Scientist: The target is a carbohydrate-binding protein from Actinomycetes, possibly a single domain of it: MIGASYYDEQSGTQVQRCTDSGCGQNIGYLTPGDYVAYADVDFGATPPASVTTRIASASTANGTLQYRLDSPAGPLVATVSAASTGGWQTWTSRTAAASGATGVHRLYLVATGGTGGDLANVNWFQFAR

The starting minibinder is: GPFEGLLDAAPAAVRNDPEMQKIMKYLRRMDRNIEAGEESPELLIANLRGALGQVRRARRASSDGEIRRFLDRADALIQAAIRRLQQ

In silico complex, binder last:
């Protein structure tokens, strides 16, 4: 499990006080094209089959969050819906299929789609085999 | 807020650059959050440090003199805001 606010690079995002159970802070203000990045993520020899994203959103844009390797436009590992959860503080877990991630990579979480507004808040994510 | 003068005086080269637009949006929200006084100093400083990283990456990537001067001033203002919050 990776806490989303423990990134080593960001573009356009900010951290904020998190209301999710056990949460200290989440990343937010993800608009299309914004991203966060995590250095030295080791996916191991067997690629994860899924990723679970802890997410909250009141966005009407039906955007997506993309997990990509090595750059914001790099190989796509997973796509997660950023559709509304009923509120910016209404937390739920969304699991999406993942593929193609092996070894050590810089991981990017990229906001895409929608019409330019905030898409989602993210507390944590977890890849699973 | 601490960035109002910088943002109000931004030249066209800055206002029309997509990466500068992202930085300006970030700093406008920092102004509102600092003025509102509802966030802890620790969270405000974390976000100012995030802004500083973004500013420095953009400066290294730009060859435009107006953009570089805007980013230099942003850098100084972000550092001053962090110091004020640490007092």
């Amino acid at each position: 499990m990776i806490g989303a606010s423990y990134y080593d690079e960001q573009s356009g995002t900010q951290v904020q006080r998190c209301t999710d159970s056990g949460c200290g802070q989440n990343i937010g203000y993800l608009t299309p094209g914004d991203y966060v990045a995590y250095a030295d993520v080791d996916f191991g020899a067997t690629p994860p089959a899924s990723v679970t994203t802890r997410i909250a959103s009141a966005s009407t844009a039906n955007g997506t969050l993309q997990y990509r390797l090595d750059s914001p436009a790099g190989p796509l590992v997973a796509t997660v819906s950023a559709a509304s959860t009923g509120g910016w503080q209404t937390w739920t877990s969304r699991t999406a299929a993942a593929s193609g991630a092996t070894g050590v990579h810089r991981l990017y979480l990229v906001a895409t789609g929608g019409t330019g507004g905030d898409l989602a808040n993210v507390n944590w994510f977890q890849f699973a085999r | 807020g601490p960035f109002e003068g910088l943002l109000d005086a931004a030249p066209a080269a800055v206002r029309n650059d997509p990466e500068m637009q992202k930085i300006m949006k970030y700093l406008r929200r920092m102004d509102r959050n600092i003025e509102a006084g509802e966030e802890s100093p620790e969270l405000l400083i974390a976000n100012l440090r995030g802004a500083l990283g973004q500013v420095r990456r953009a400066r290294r990537a730009s060859s435009d003199g107006e953009i570089r001067r805007f980013l230099d001033r942003a850098d100084a203002l972000i550092q001053a805001a962090i110091r004020r919050l640490q007092q």

Colleague: Every structure and every change in binding described here is predicted, not measured.

Scientist: What does L43->D do, in the binder's fourth helix?

Colleague: The predicted effect is negative, so the starting design stays as the parent sequence. A hydrophobic side chain becomes short and charged, but neither version is placed reliably on the target, so contacts cannot explain the loss.

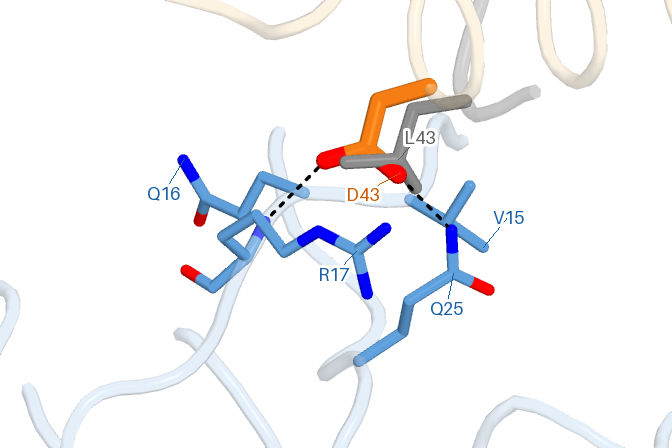
The binder's L43->D swap, old side chain in gray and new in orange, with target V15, Q16, R17 and Q25 in blue. Here and below, any dashes link polar atoms that lie close in one sampled model; the description keeps to bonds found in a majority of the models.

Scientist: And M30->V + R57->Y, in helices 3 and 4?

Colleague: That mutant comes out behind in the prediction. It shortens a hydrophobic side chain and trades a positive charge for an aromatic ring. The binding arrangement remains uncertain, and neither swap can be singled out.

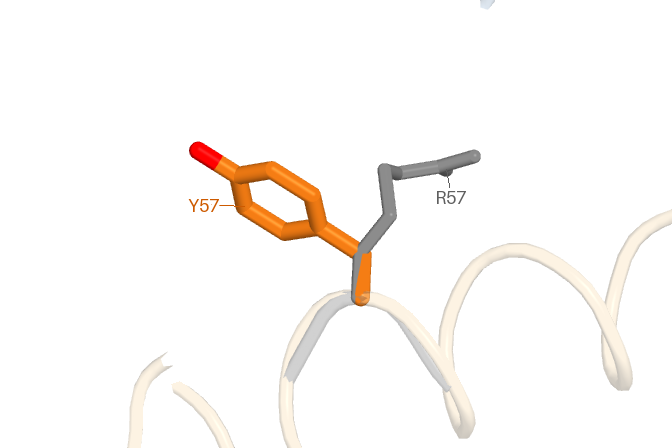
R57->Y, with the old binder laid onto the new pose and no target residue close enough to draw.

Scientist: What about Q54->E in helix 4?

Colleague: It is predicted to be tolerated, with no gain, and is not kept. Adding a negative charge at nearly the same size leaves the docking unresolved.

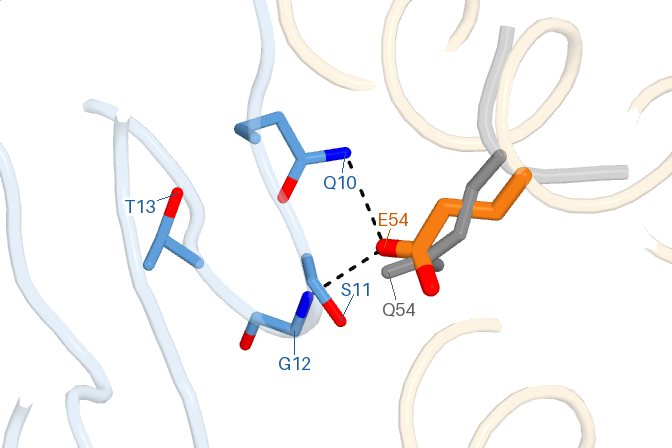
Q54->E with target Q10, S11, G12 and T13.

Scientist: How does M30->H + N47->H fare?

Colleague: The pair is predicted to be damaging. Helices 3 and 4 each receive a histidine ring, but there is no trustworthy model of the complex to show which matters.

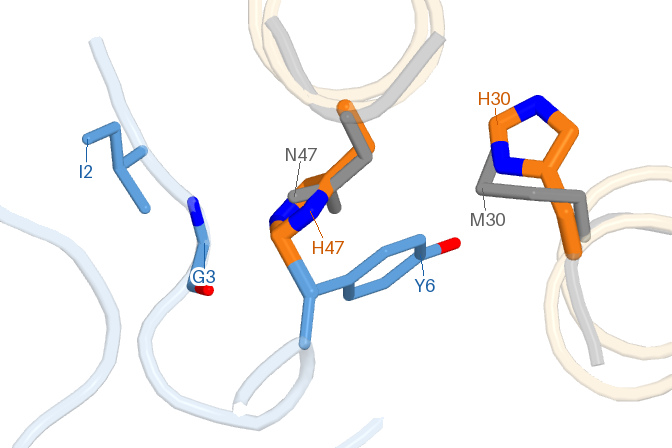
N47->H and M30->H, with the old binder laid onto the new pose, beside target I2, G3 and Y6.

Scientist: Suppose the swap is Q54->I?

Colleague: It falls behind the parent sequence in the prediction. Replacing the polar amide with a branched hydrophobic side chain still gives no dependable contacts to interpret.

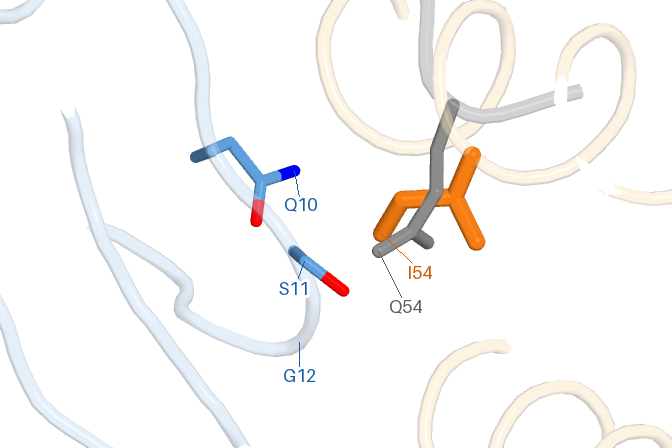
Q54->I with target Q10, S11 and G12.

Scientist: And R57->L?

Colleague: Here the predicted effect is negative. Helix 4 loses a long, positively charged side chain, though with the binder's placement unsettled the cause is unclear.

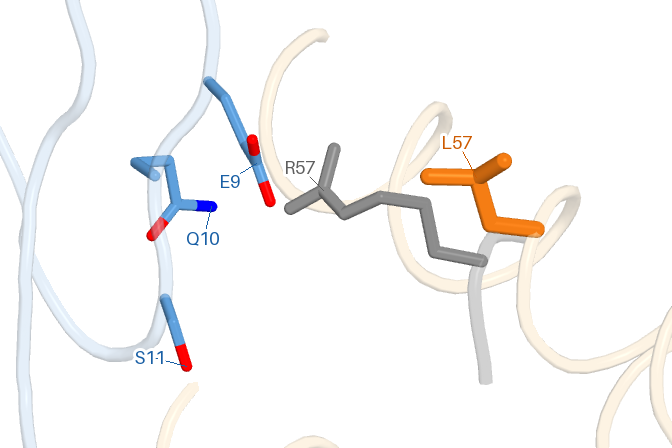
R57->L beside target E9, Q10 and S11.

Scientist: What happens with Q54->M?

Colleague: It comes out far ahead in the prediction and becomes the parent sequence. The binder now adopts a well-defined position, with M54 resting against target Q10 and G12. Glycine has no side chain, so a flexible, unbranched methionine can plausibly lie close to the backbone there. Isoleucine's result suggests that hydrophobicity alone is not enough.

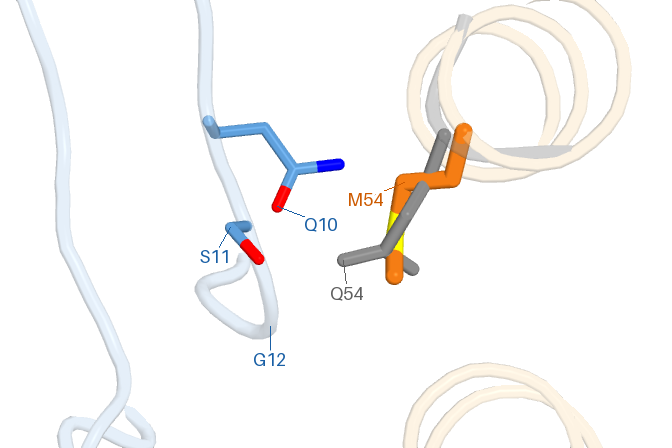
Q54->M with target Q10, S11 and G12.

Scientist: On that background, what does L43->E do?

Colleague: It is predicted to be damaging. Binder L43 nestles against target V15, Q16, R17 and Q25, all in strands. Glutamate touches only R17, hydrogen bonding to its backbone. One new bond apparently cannot repay the loss of that broad packing.

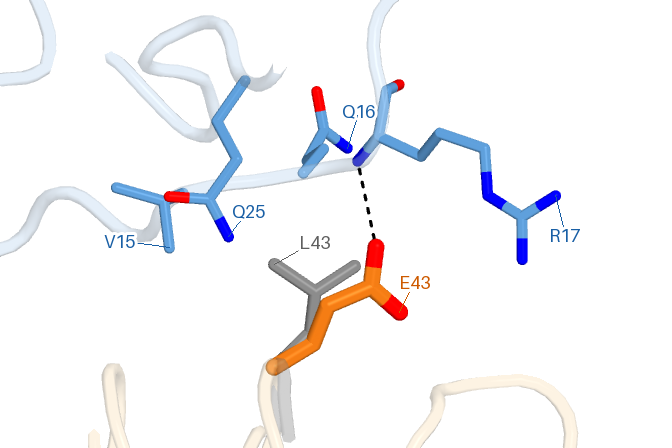
L43->E with target V15, Q16, R17 and Q25.

Scientist: What about Y26->F in helix 3?

Colleague: The predicted effect is neutral, and the parent sequence stays. Both rings lie against target G12 and Q14, but phenylalanine lacks the hydroxyl and loses the hydrogen bond to the target's T13 backbone. That bond seems to add little in this setting.

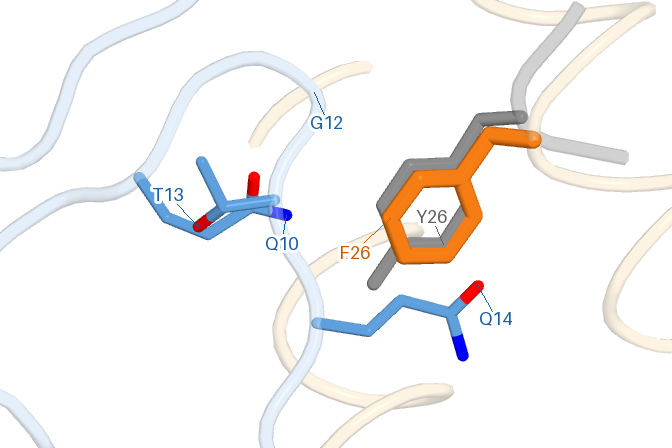
Y26->F with target Q10, G12, T13 and Q14.

Scientist: And Y26->Q + A61->R?

Colleague: This mutant is predicted to be strongly advantageous, and both swaps enter the parent sequence. Binder Q26 keeps the contact with target G12 and the bond to the T13 backbone, while giving up the packing against Q14. Position 61, in helix 4, has no lasting contact with the target before or after. A slimmer side chain may suit this loop, or arginine may help indirectly, but their contributions cannot be separated.

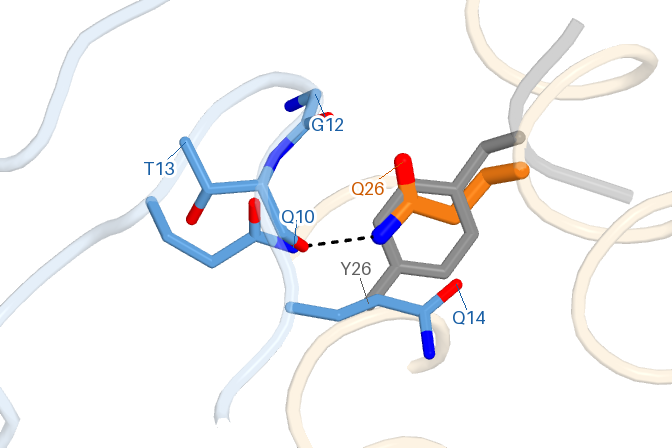
Y26->Q with target Q10, G12, T13 and Q14.

Scientist: How does R29->H + N47->H compare?

Colleague: It lands far behind in the prediction. In the parent sequence, R29 in helix 3 hydrogen bonds to target Q14 and the G12 backbone, and leans on Q14 and Y29. Binder N47 touches target Q14 and bonds to the V15 backbone. With both histidines, the binder no longer docks convincingly. The rings may be unable to reproduce those bonds, although either swap could be responsible.

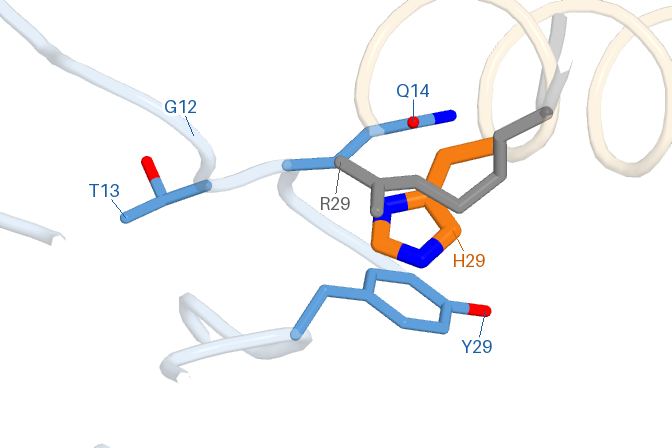
R29->H with target G12, T13, Q14 and Y29.

Scientist: What does K25->H do in helix 3?

Colleague: The predicted effect is strongly negative. Binder K25 hydrogen bonds to T31 in a target loop, whereas histidine holds no stable contact, probably for lack of reach. Binder K22 gains packing against target G12, and binder Q26 gains bonds to Q14 and the G12 backbone, but binder R29 loses its bond to Q14. New contacts need not mean a better fit.

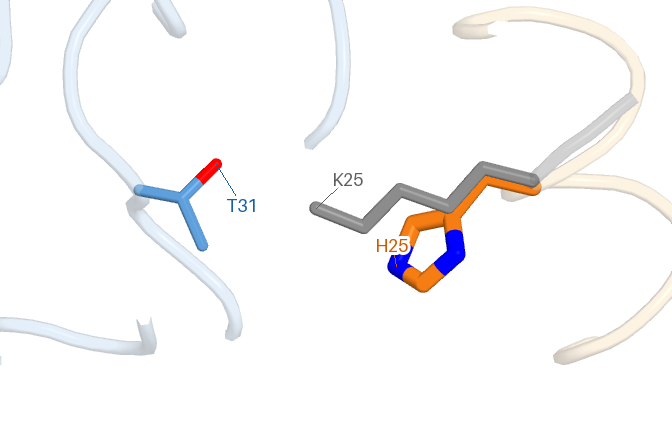
K25->H beside target T31.

Scientist: And M24->I + A51->L, in helices 3 and 4?

Colleague: Together they are predicted to be very damaging. Binder position 24 makes no consistent target contact, and position 51 only grazes target Q10, with either residue. Elsewhere, binder R29 loses its bonds to target G12 and Q14, while binder K22 picks up G12 and binder Q26 bonds to Q14. The harm looks indirect, and this mutant alone cannot assign it to one swap.

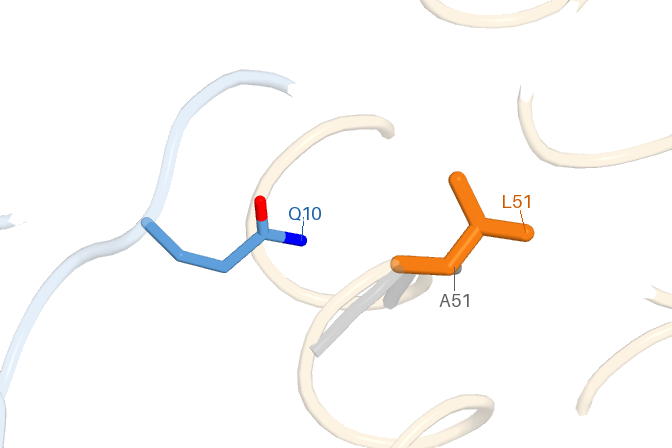
A51->L from the paired swap, beside target Q10.

Scientist: What if position 54 reverts, M54->Q?

Colleague: The prediction puts it far behind. Methionine now lies along target Q10, S11 and G12. Glutamine still touches S11 and hydrogen bonds to Q10 and the G12 backbone. Binder Q26 also gains a bond to target Q10, while binder R29 loses its bond to Q14. Methionine's nonpolar packing seems to be worth more here than added polar contacts.

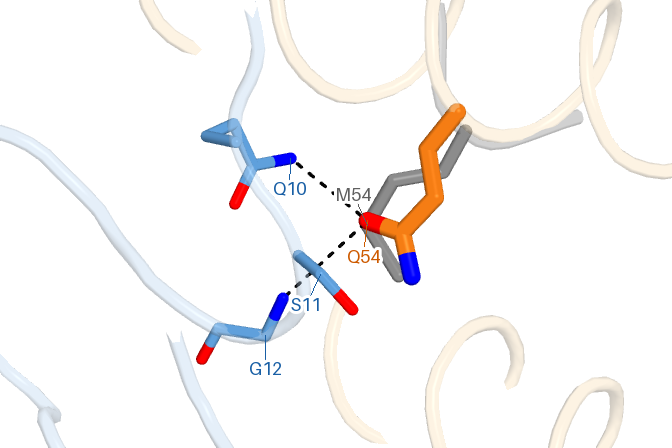
M54->Q with target Q10, S11 and G12.

Scientist: How about N33->Y in helix 3?

Colleague: It is predicted to be tolerated, but brings no advantage and is not carried forward. Asparagine hydrogen bonds to target Q14, while tyrosine instead bonds to and rests against target Y29. Exchanging one partner for the other appears to be an even trade.

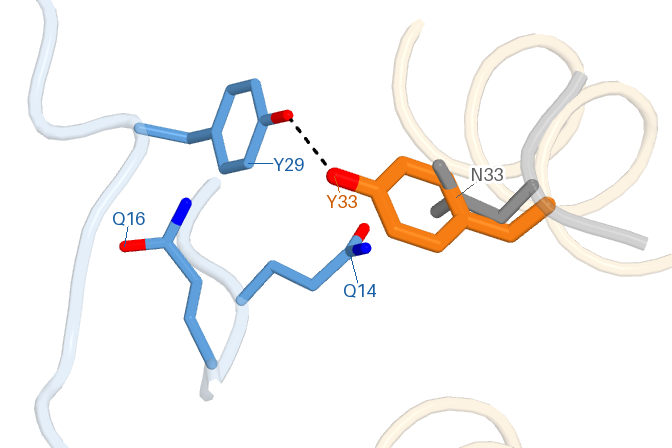
N33->Y with target Q14, Q16 and Y29.

Scientist: And R29->T?

Colleague: That has a large negative predicted effect. Threonine still touches target Q14 and Y29 but loses the bonds to Q14 and the G12 backbone, presumably because it is too short. Binder K25 gains bonds to the backbone of target G12 and Y29 and a salt bridge with D34, without making up the difference.

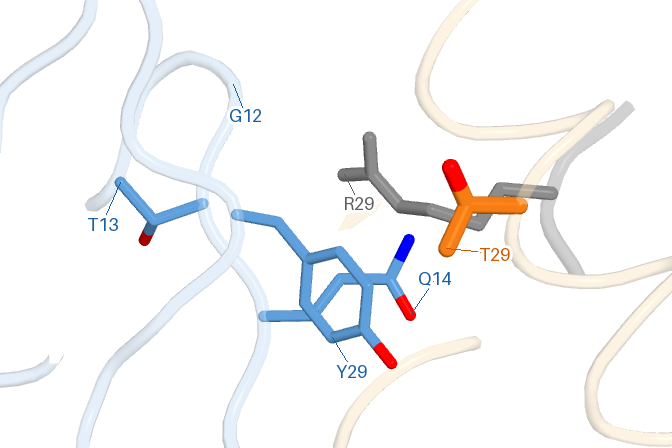
R29->T with target G12, T13, Q14 and Y29.

Scientist: What does R29->W give?

Colleague: It comes out behind in the prediction, though less severely than threonine. Tryptophan covers target G12 and Q14 without arginine's hydrogen bonds or its contact with Y29, and binder M54 loses touch with G12. Bulk seems a poor substitute for a long, flexible hydrogen bond donor.

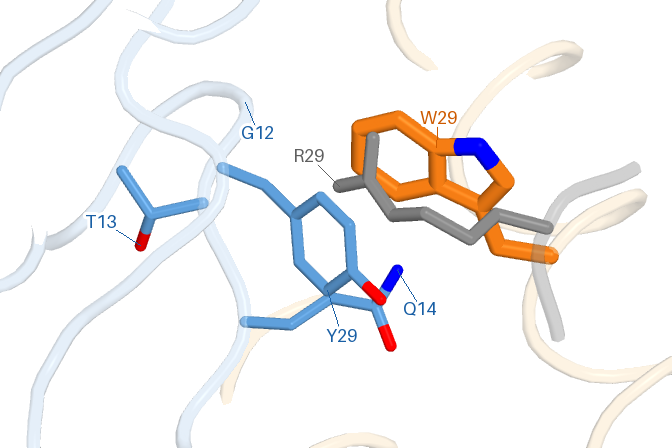
R29->W with target G12, T13, Q14 and Y29.

Scientist: What about A51->L by itself?

Colleague: It is predicted to be very damaging, so the earlier loss does not require M24->I. Leucine, like alanine, only brushes target Q10. Again binder R29 loses its bonds to target G12 and Q14, and binder Q26 takes up Q14. The larger side chain may disturb how the binder's helices sit together.

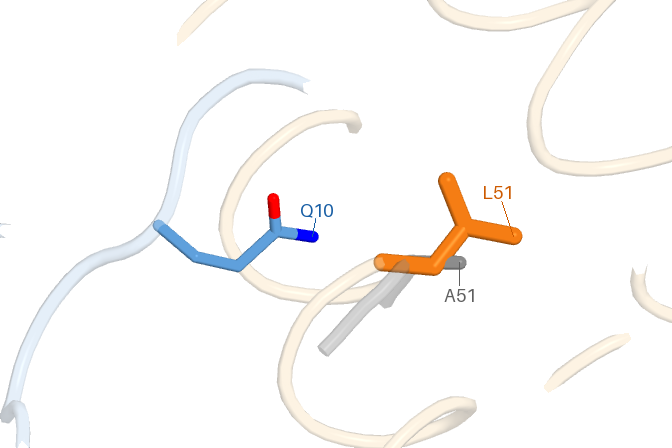
A51->L alone, beside target Q10.

Scientist: And N33->Q?

Colleague: The predicted effect is positive, and this mutant becomes the parent sequence. Glutamine keeps the hydrogen bond to target Q14, and binder Q26 gains one to target Q10. The extra methylene may let the same amide meet its partner with a more comfortable geometry.

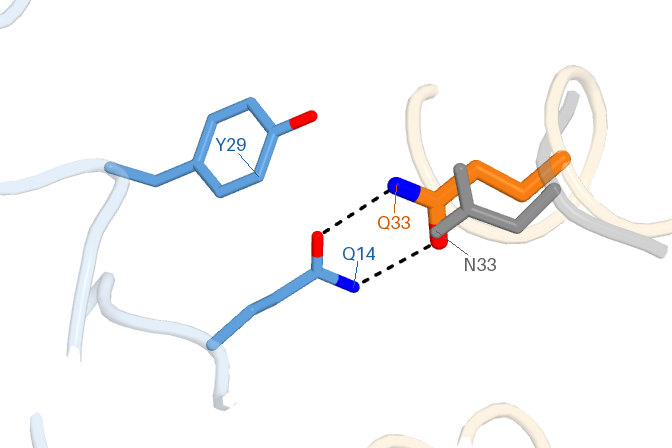
N33->Q with target Q14 and Y29.

Scientist: Which design is best overall?

Colleague: The one carrying Y26->Q + N33->Q + Q54->M + A61->R. It comes out far ahead of the start in the prediction, with a confidently modelled interface: GPFEGLLDAAPAAVRNDPEMQKIMKQLRRMDRQIEAGEESPELLIANLRGALGMVRRARRRSSDGEIRRFLDRADALIQAAIRRLQQ

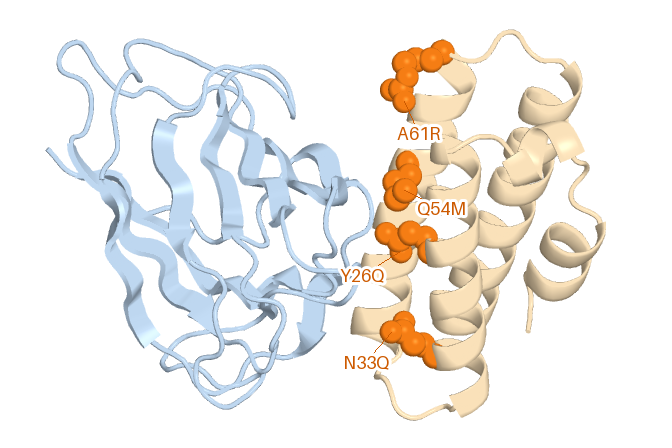
The whole final complex, with the target in pale blue, the binder in pale orange and side chains that differ from the start as orange spheres.

Scientist: So what does this target want from a binder?

Colleague: The predictions favor two helices lying along the target from E9 to R17. Helix 3 supplies long polar side chains. Arginine at 29 bonds to target Q14 and the G12 backbone, lysine at 25 reaches T31, and glutamine at 33 meets Q14. Binder Q26 engages target Q10, G12 and T13, though its benefit is seen only together with R61. Binder K22 bonds to target S11 and G33 and forms a salt bridge with D34, but no swap tests it.

On helix 4, the predictions favor leucine at 43 against the target's strands and flexible methionine at 54 over Q10 to G12. Binder N47 bonds to the target's V15 backbone, the backbone of binder G50 bonds to Q10, and binder R57 pairs with E9, though their individual worth in this interface is not isolated.

They disfavor acidic residues at binder position 43, glutamine, glutamate or isoleucine in place of M54, histidine at 25, and leucine in place of the small A51. Above all, they favor keeping binder R29 bonded to target Q14, since every mutant that loses this bond comes out behind, whatever contacts it gains.